Scientist: The target has only one tryptophan, and it lies in the binding site. The protein is a TIGR02301 family member from Parvibaculaceae, and the binder is a 65-residue minibinder.
Target sequence: MLIALSLMMTVAAADPARANPILEDGLSRLAGTLGAVHYLRTLCRPSEGQQWRNKMLDILSSNDIDQASRNALIGAFNAGYSRQQSAHSRCTAAAANLGNTYARQGAQQARQLAGRLGS
Starting binder: DDDDDEDSDKDKALKLLAAMLAKEILKDALKEAEKKGDAKAVVAYQMALVFIENYIKEELKKQKD

Folding the sequences together gives this model.
Amino acid sequence: MLIALSLMMTVAAADPARANPILEDGLSRLAGTLGAVHYLRTLCRPSEGQQWRNKMLDILSSNDIDQASRNALIGAFNAGYSRQQSAHSRCTAAAANLGNTYARQGAQQARQLAGRLGS
Amino acid sequence: DDDDDEDSDKDKALKLLAAMLAKEILKDALKEAEKKGDAKAVVAYQMALVFIENYIKEELKKQKD
């Protein structure tokens, strides 16, 4: 009885046909990470700071996604930016290191997405 | 730990190879998503490629030293 209930809940929670949770989670996480890197690069690497924002804008402008998804991704980007802006007002060693850490975290997220695709 | 530095060099090489492989997987997935017209997938793969290409570029810069 308990095993059957546990199995049924597991199946319902892991229904991949309802949504692509890896893709949806990956979108939000990547957008937020882009925003964090954008702020920290404008703070500590000003010649590179705009490249991250420009890449985000180019991606969104080049692709015809629905307005709700576009707004959610812009919101995630802005939230990542604002979180770092609230924590770091000037370029310290900690802010520069954190910018590098978020860029590596985004690459880790990218490798994880690729690993799921290549199976 | 000095041994961590040597292991870190081996780990860096493996991570760079993994990133290059991930880049190719993502590029192929991007082409598929473009053919399907799956705009959300295209956006996801393009954002992932921004990070992976930056990682590869930064790691290759370090090895030139």
């Amino acid at each position: 009885m308990l095993i059957a209930l546990s199995l049924m809940m597991t199946v319902a929670a892991a229904d991949p046909a309802r949504a692509n949770p890896i893709l949806e989670d990956g979108l939000s996480r990547l957008a937020g990470t882009l925003g964090a890197v954008h702020y920290l690069r404008t703070l500590c690497r000003p010649s590179e700071g705009q490249q991250w924002r420009n890449k985000m804008l180019d991606i969104l402008s080049s692709n015809d996604i629905d307005q709700a998804s576009r707004n959610a991704l812009i919101g995630a980007f802005n939230a990542g930016y604002s979180r770092q802006q609230s924590a770091h007002s000037r370029c310290t060693a900690a802010a520069a290191n954190l910018g590098n850490t978020y860029a590596r975290q985004g690459a880790q997220q990218a490798r994880q997405l690729a690993g799921r695709l290549g199976s | 730990d000095d041994d961590d530095d040597e292991d870190s060099d081996k780990d860096k090489a493996l991570k760079l190879l993994a990133a290059m492989l991930a880049k190719e997987i993502l590029k192929d997935a991007l082409k598929e998503a473009e053919k399907k017209g799956d705009a959300k997938a295209v956006v996801a793969y393009q954002m992932a490629l921004v990070f992976i290409e930056n990682y590869i570029k930064e790691e290759l810069k370090k090895q030139k030293d």
What does the binder put against that tryptophan?

Colleague: Three side chains from its second helix: V50, F51 and N54 all pack on the target's W52. F51 also reaches the target's L30, T33, L34, A103 and G106, a greasy pocket. Further along, the binder's K40 pairs with the target's acidic E24 and D66. Helix 1 lies near the target's R111, A114 and L117. Nothing here has been tested at the bench: the structures and the effects on binding all come from a model.

Scientist: The starting design is the first incumbent. Does I to N at position 25, with V to Y at 50, F to S at 51 and N to L at 54, damage the interface?

Colleague: Yes, binding is predicted to suffer badly, so the incumbent stays. I25 had packed on the target's A114 and L117, and the other three on W52 and its neighbours. The model finds no dependable docking for the variant, so there are no new contacts to read. One likely factor is polarity: asparagine and serine replace greasy side chains on greasy surfaces.

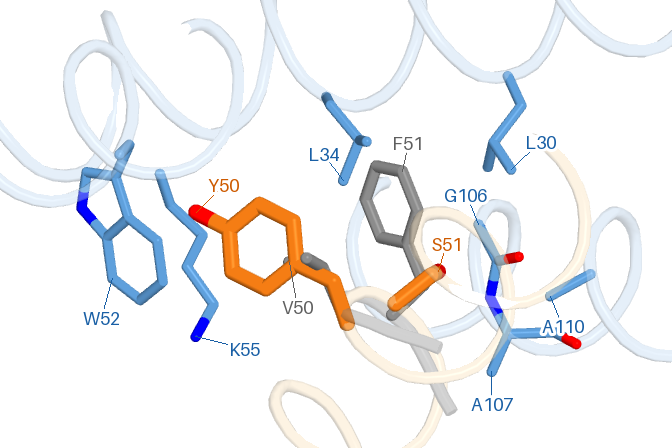
Close-up of F to S at position 51 and V to Y at position 50, old side chains gray, new ones orange, and target residues including L34, W52 and K55 blue. Here and below, any dashes link polar atoms that lie close in one sampled model; only those that persist from model to model count as bonds in the text.

Scientist: Take M to L at position 47 and A to M at 48, neighbours on helix 2. Is the result a stronger or weaker binder?

Colleague: Weaker, by the prediction, and plainly so; the incumbent stays. M47 packed on the target's L30, A31, L34 and M56, while L47 keeps only a contact with I59. M48 adds L113 and A114 to the A110 contact that A48 had. Meanwhile the binder's I25 loses A114 and L117. Perhaps the bulkier methionine displaces helix 1 there.

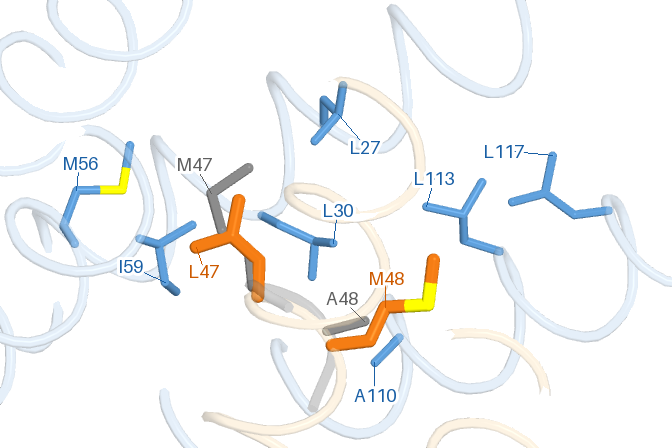
Close-up of M to L at position 47 and A to M at position 48, with target residues including L30, M56, A110 and L113.

Scientist: Now A to M at position 48 with E to D at 53, also on helix 2. Is affinity expected to increase?

Colleague: No; a plain decrease is expected, and the incumbent is unchanged. Position 53 has no steady target contact before or after. M48 again gains the target's L113 and A114, and I25 again loses A114 and L117. That fits the idea that methionine's extra size costs helix 1 its place, though the pair isn't separated.

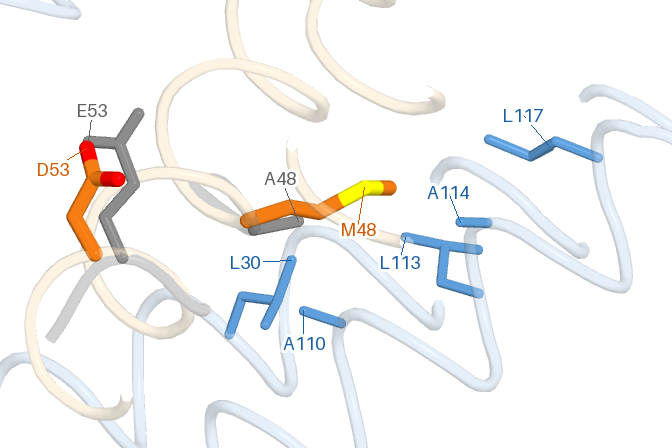
Close-up of A to M at position 48 and E to D at position 53, with target residues including A110, L113 and A114.

Scientist: Does A to L at position 48 with F to M at 51 damage the interface?

Colleague: Yes, binding likely suffers, plainly, in the model's view. The incumbent stays. L48 widens its reach to the target's L30, Q109 and A110, but M51 holds only L34 and G106 of F51's six contacts. Methionine lacks the aromatic ring, which may be why it covers the pocket less fully.

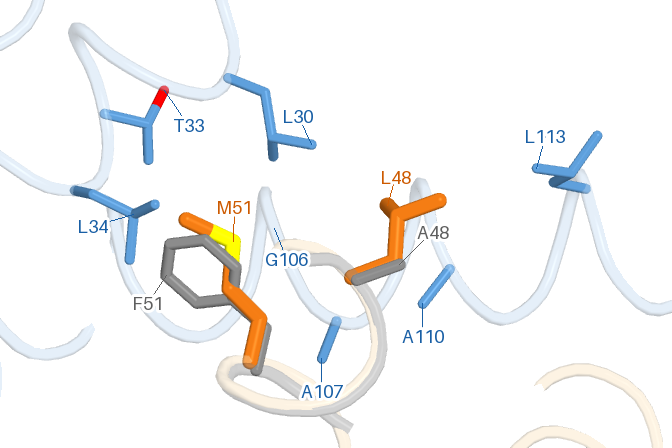
Close-up of F to M at position 51 and A to L at position 48, with target residues including L30, L34, G106 and A110.

Scientist: With M to A at position 47 and V to I at 50, would you call the variant stronger or weaker?

Colleague: Weaker, by a wide predicted margin, so neither substitution is kept. M47 had covered the target's L30, A31, L34 and M56, and V50 had packed on W52 and K55. The variant's docking is too uncertain to show what replaces them. Alanine is much smaller than methionine, so lost packing at 47 is a reasonable suspicion, but the two changes came together.

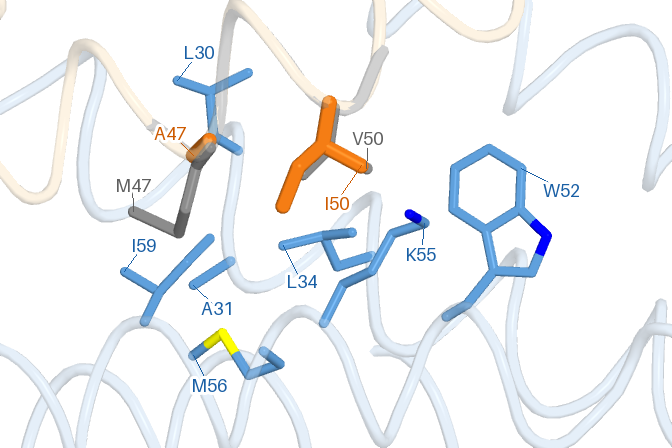
Close-up of M to A at position 47 and V to I at position 50, laid onto the earlier design's pose, with target residues including L30, W52 and M56.

Scientist: Is A to L at position 22, on helix 1, with V to N at 50 expected to increase affinity?

Colleague: No; a large decrease is expected, and the incumbent holds its place. A22 had packed on the target's R111, and V50 on W52 and K55. Again the model can't place the variant reliably. Polar asparagine is probably a poor substitute for valine beside tryptophan, but this pairing can't tell us what leucine does at 22.

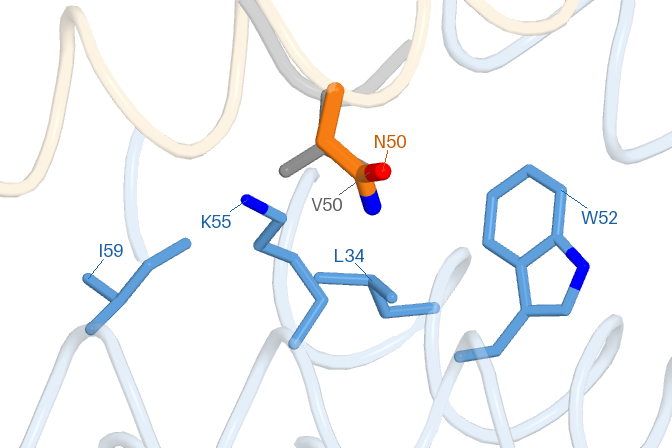
Close-up of V to N at position 50, with target residues including W52 and K55.

Scientist: Does I to V at position 25 with V to I at 43 damage the interface?

Colleague: Yes, the model expects binding to suffer heavily, and the incumbent remains. I25 had met the target's A114 and L117, and V43 its L27, I59 and N63. Both substitutions stay greasy and change size only a little, yet confidence in the docking is lost. The contacts don't explain why.

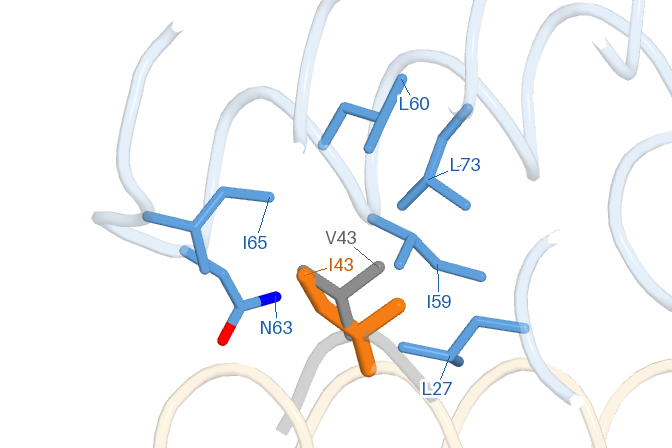
Close-up of V to I at position 43, with target residues including L27, I59 and N63.

Scientist: Next, A to M at position 18, A to K at 19, A to S at 48 and F to Y at 51. Stronger or weaker?

Colleague: Much weaker, as predicted, so all four are dropped. Y51 keeps most of the pocket, and its side chain hydrogen-bonds to the backbone of the target's L30 and L34. S48 still packs on A110, and M18 touches R111 as lightly as A18 did. K19, however, places a positive charge near the target's R111, and that repulsion may contribute.

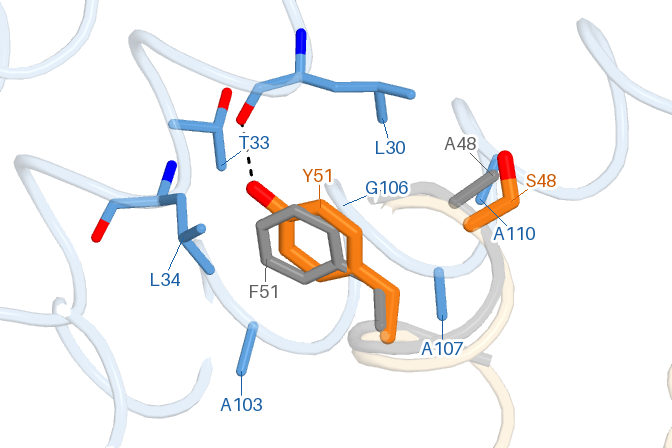
Close-up of F to Y at position 51 and A to S at position 48, with target residues including L30, L34, G106 and A110.

Scientist: Is affinity expected to increase with I to Y at position 25, M to Y at 47, V to F at 50 and Y to T at 55?

Colleague: No; a large decrease is expected, and the incumbent stands. The old side chains packed on the target's A114 and L117 from position 25, L30 to M56 from 47, W52 and K55 from 50, and A107 from 55. No trustworthy new arrangement emerges. Three larger aromatic rings may be hard to fit at once, but the four effects can't be separated.

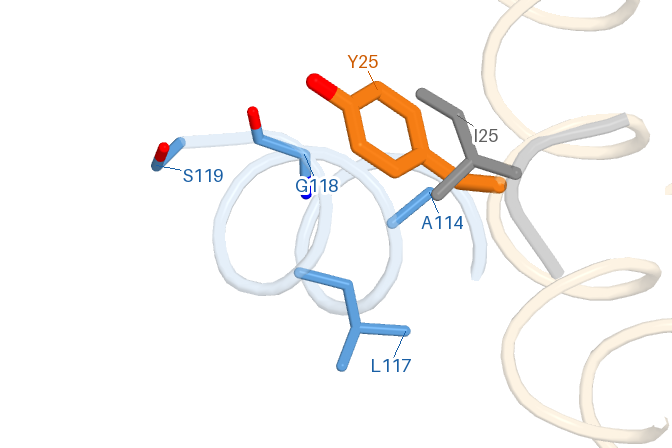
Close-up of I to Y at position 25, laid onto the earlier design's pose, with target residues A114, L117, G118 and S119.

Scientist: Does I to F at position 25, with V to I at 42, M to E at 47 and V to A at 50, damage the interface?

Colleague: No, predicted binding holds at about the same level, which isn't enough to replace the incumbent. The binder docks differently here. F25 packs on the target's L30, T33, L34, W52 and G106, much of the pocket F51 had filled. Positions 42, 47 and 50 lose their steady contacts. An aromatic ring in that greasy pocket may offset those losses.

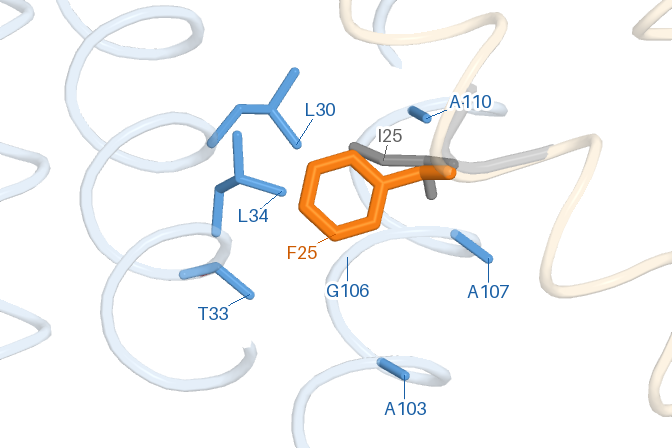
Close-up of I to F at position 25, with the old binder laid onto the new pose and target residues including L30, T33 and L34.

Scientist: Consider A to I at position 19, I to M at 25, L to I at 26 and F to I at 51. Is that a stronger or weaker binder?

Colleague: Far weaker, on the model's reckoning; the incumbent stays. L26 had packed on the target's A110, L113 and A114, and F51 had filled the pocket by W52. The docking can't be resolved with confidence. Isoleucine is smaller than phenylalanine and has no ring, so a poorly filled pocket is plausible, with three other changes also in play.

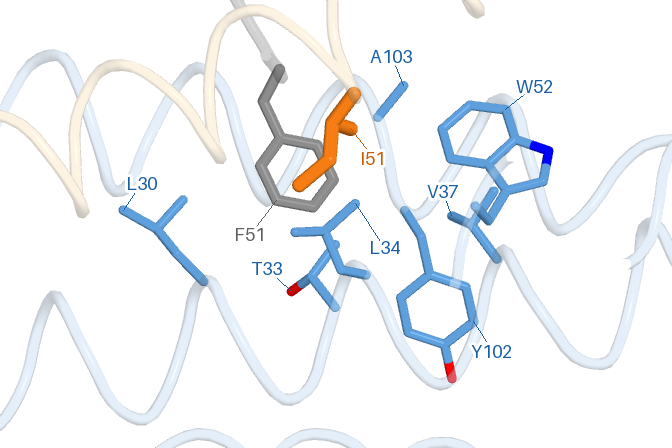
Close-up of F to I at position 51, with target residues including L30, T33, L34 and W52.

Scientist: Is D to N at position 1, with I to A at 25, V to T at 42 and M to L at 47, expected to increase affinity?

Colleague: Yes, a plain increase is expected, and all four carry forward into a new incumbent. A25 only grazes the target's A114 and L117, where I25 had packed. T42 keeps N63. L47 keeps L30 and gains I59, but gives up A31, L34 and M56. Position 1 has no steady contact. The binder's A29 gains L117, yet the contacts alone don't account for the improvement.

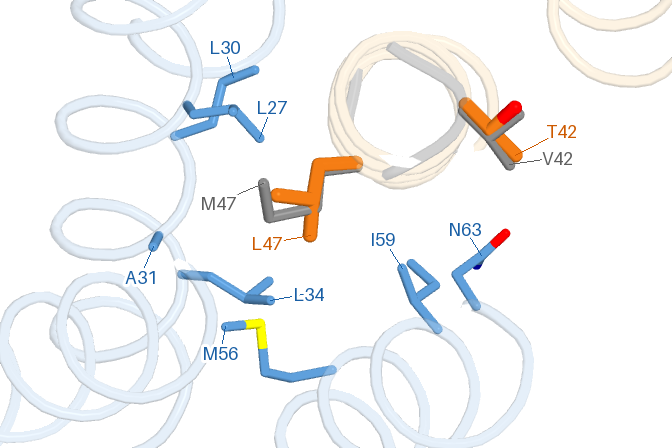
Close-up of M to L at position 47 and V to T at position 42, with target residues including L30, M56, I59 and N63.

Scientist: On that incumbent, does A to L at position 41 with A to M at 48 damage the interface?

Colleague: No, it likely benefits predicted binding, plainly, and both substitutions are kept. M48 adds the target's L113 and A114 to A110, while L41 lightly touches L23 and L117. The binder's L26 gives up its packing on A110, L113 and A114. M48 came with losses earlier, when I25 was present; with the smaller A25, there may be more room for it.

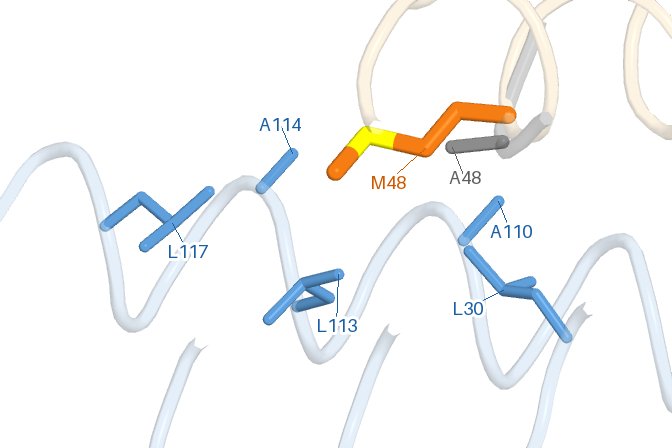
Close-up of A to M at position 48, with target residues including A110, L113 and A114.

Scientist: Now A to L at position 39, A to P at 44, F to L at 51 and K to E at 62. Stronger or weaker?

Colleague: Much weaker, according to the model, and the incumbent is untouched. A39 had packed on the target's I65, A44 on L27, and F51 in its pocket; K62 sat near the like-charged R104. No reliable docking replaces this. Proline within a helix tends to disrupt it, a likely contributor at 44, though not an isolated one.

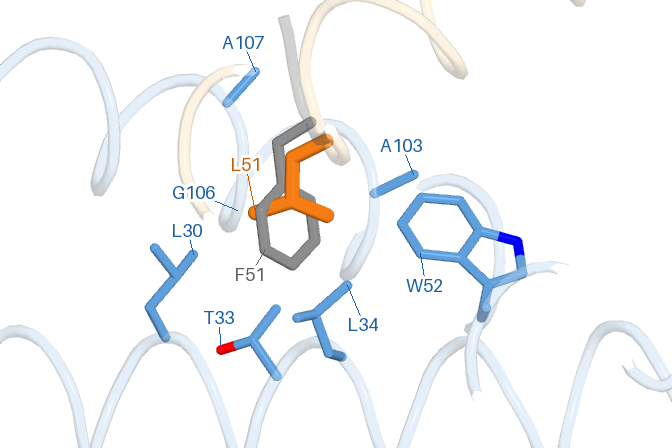
Close-up of F to L at position 51, with target residues including L30, T33, G106 and A107.

Scientist: Is affinity expected to increase with A to S at position 18, L to Q at 26, K to L at 40 and A to P at 44?

Colleague: No; a large decrease is expected, and none of the four is retained. K40 had salt bridges with the target's E24 and D66 and a hydrogen bond to S69; L40 only packs on L23. P44 still packs on L27 and adds L117, Q26 grazes A114 as L26 did, and S18 loses its light touch on R111. Leaving two acidic residues without their positive partner is a likely cost.

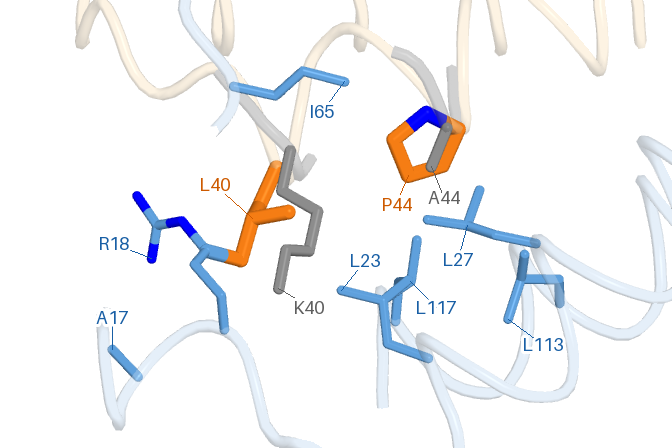
Close-up of K to L at position 40 and A to P at position 44, with target residues including L23, L27 and I65.

Scientist: Does L to M at position 26, with A to N at 39, L to I at 47 and I to E at 52, damage the interface?

Colleague: No, binding is predicted to hold at about its previous level, so the incumbent stays. M26 packs on the target's A110 and R111. N39 trades I65 for D64, with a side-chain hydrogen bond to its backbone. I47 keeps L30 and I59 and adds M56. E52 gives up A107 and A110 but forms a salt bridge with R111; that opposite-charge pairing may balance the lost packing.

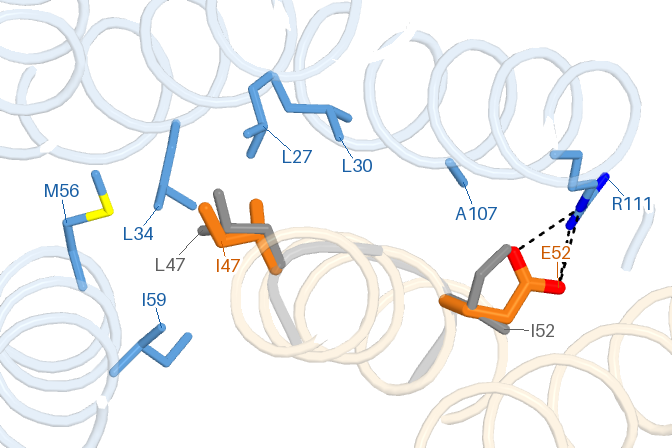
Close-up of L to I at position 47 and I to E at position 52, with target residues including L30, I59 and R111.

Scientist: With A to K at position 19, F to W at 51, I to V at 52 and E to Y at 58, is the binder stronger or weaker?

Colleague: Far weaker, by the prediction; the incumbent remains. W51 still fills much of the pocket, adds the target's V37, and hydrogen-bonds through its side chain to the backbone of L30. But V52 barely reaches A110, Y58 loses E58's salt bridge with R45, and K19 again faces R111 with like charge. The altered charges may outweigh what tryptophan gains.

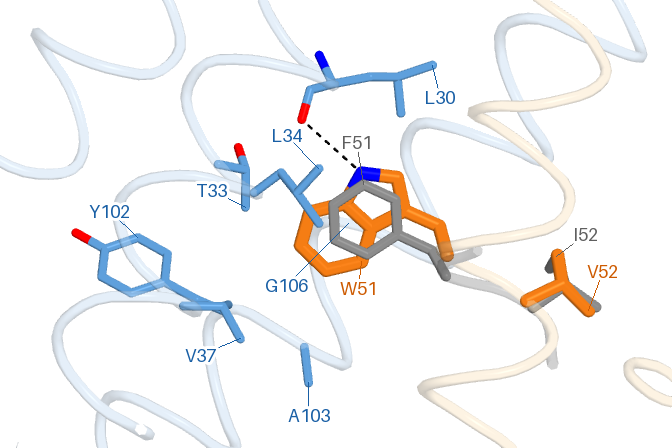
Close-up of F to W at position 51 and I to V at position 52, with target residues including L30, V37 and G106.

Scientist: Is D to P at position 9, with L to M at 14, A to L at 22 and A to I at 25, all on helix 1, expected to increase affinity?

Colleague: Yes, a plain increase is expected, and all four are adopted. L22 packs on the target's R111, which A22 only brushed. Positions 9, 14 and 25 make no steady target contact before or after, while the binder's Y45 gains L117. Leucine's larger side chain probably helps at 22, but the benefit can't be assigned to it alone.

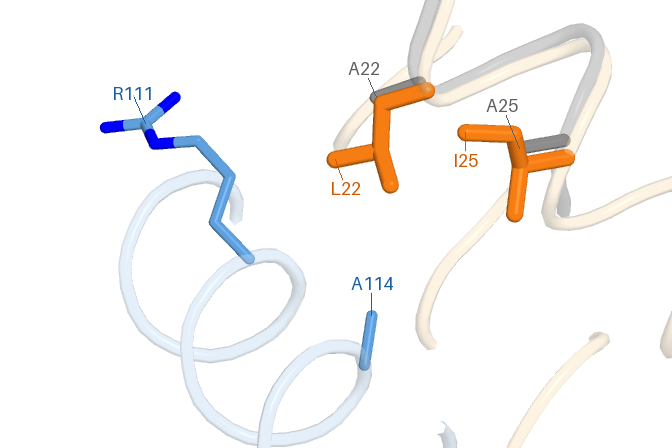
Close-up of A to L at position 22 and A to I at position 25, with target residues R111 and A114.

Scientist: So which design finishes as the overall best?

Colleague: That last variant, predicted to bind far better than the starting design.
Final binder: NDDDDEDSPKDKAMKLLAAMLLKEILKDALKEAEKKGDAKLTVAYQLMLVFIENYIKEELKKQKD

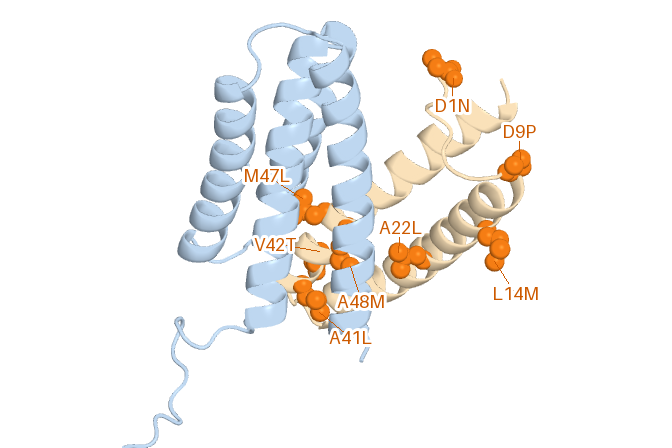
The whole final complex, target pale blue and binder pale orange, with side chains that differ from the start shown as orange spheres.

Scientist: What does this target want from a binder?

Colleague: The predictions favor a second helix that carries most of the interface. At 51, they favor phenylalanine in the pocket formed by the target's L30, T33, L34, W52, G106 and A107. Serine, methionine, isoleucine, leucine, tyrosine and tryptophan all appear there in losing variants, though always with companions. At 50, valine suits W52 and K55; alanine appears only in a variant that holds level in a different pose.

Scientist: And around that core?

Colleague: Keep lysine at 40 for E24 and D66, and alanine at 44, since both variants with proline there do badly. Leucine at 47 and methionine at 48 belong to the final design, but their value seems to depend on the surroundings: together they lose in the starting design. Near R111, leucine at 22 looks favorable, and glutamate at 52 is tolerated. Lysine at 19 is best avoided, as it appears in two heavy losses. Position 25 gives no simple rule: both removing isoleucine and restoring it occur in improving variants.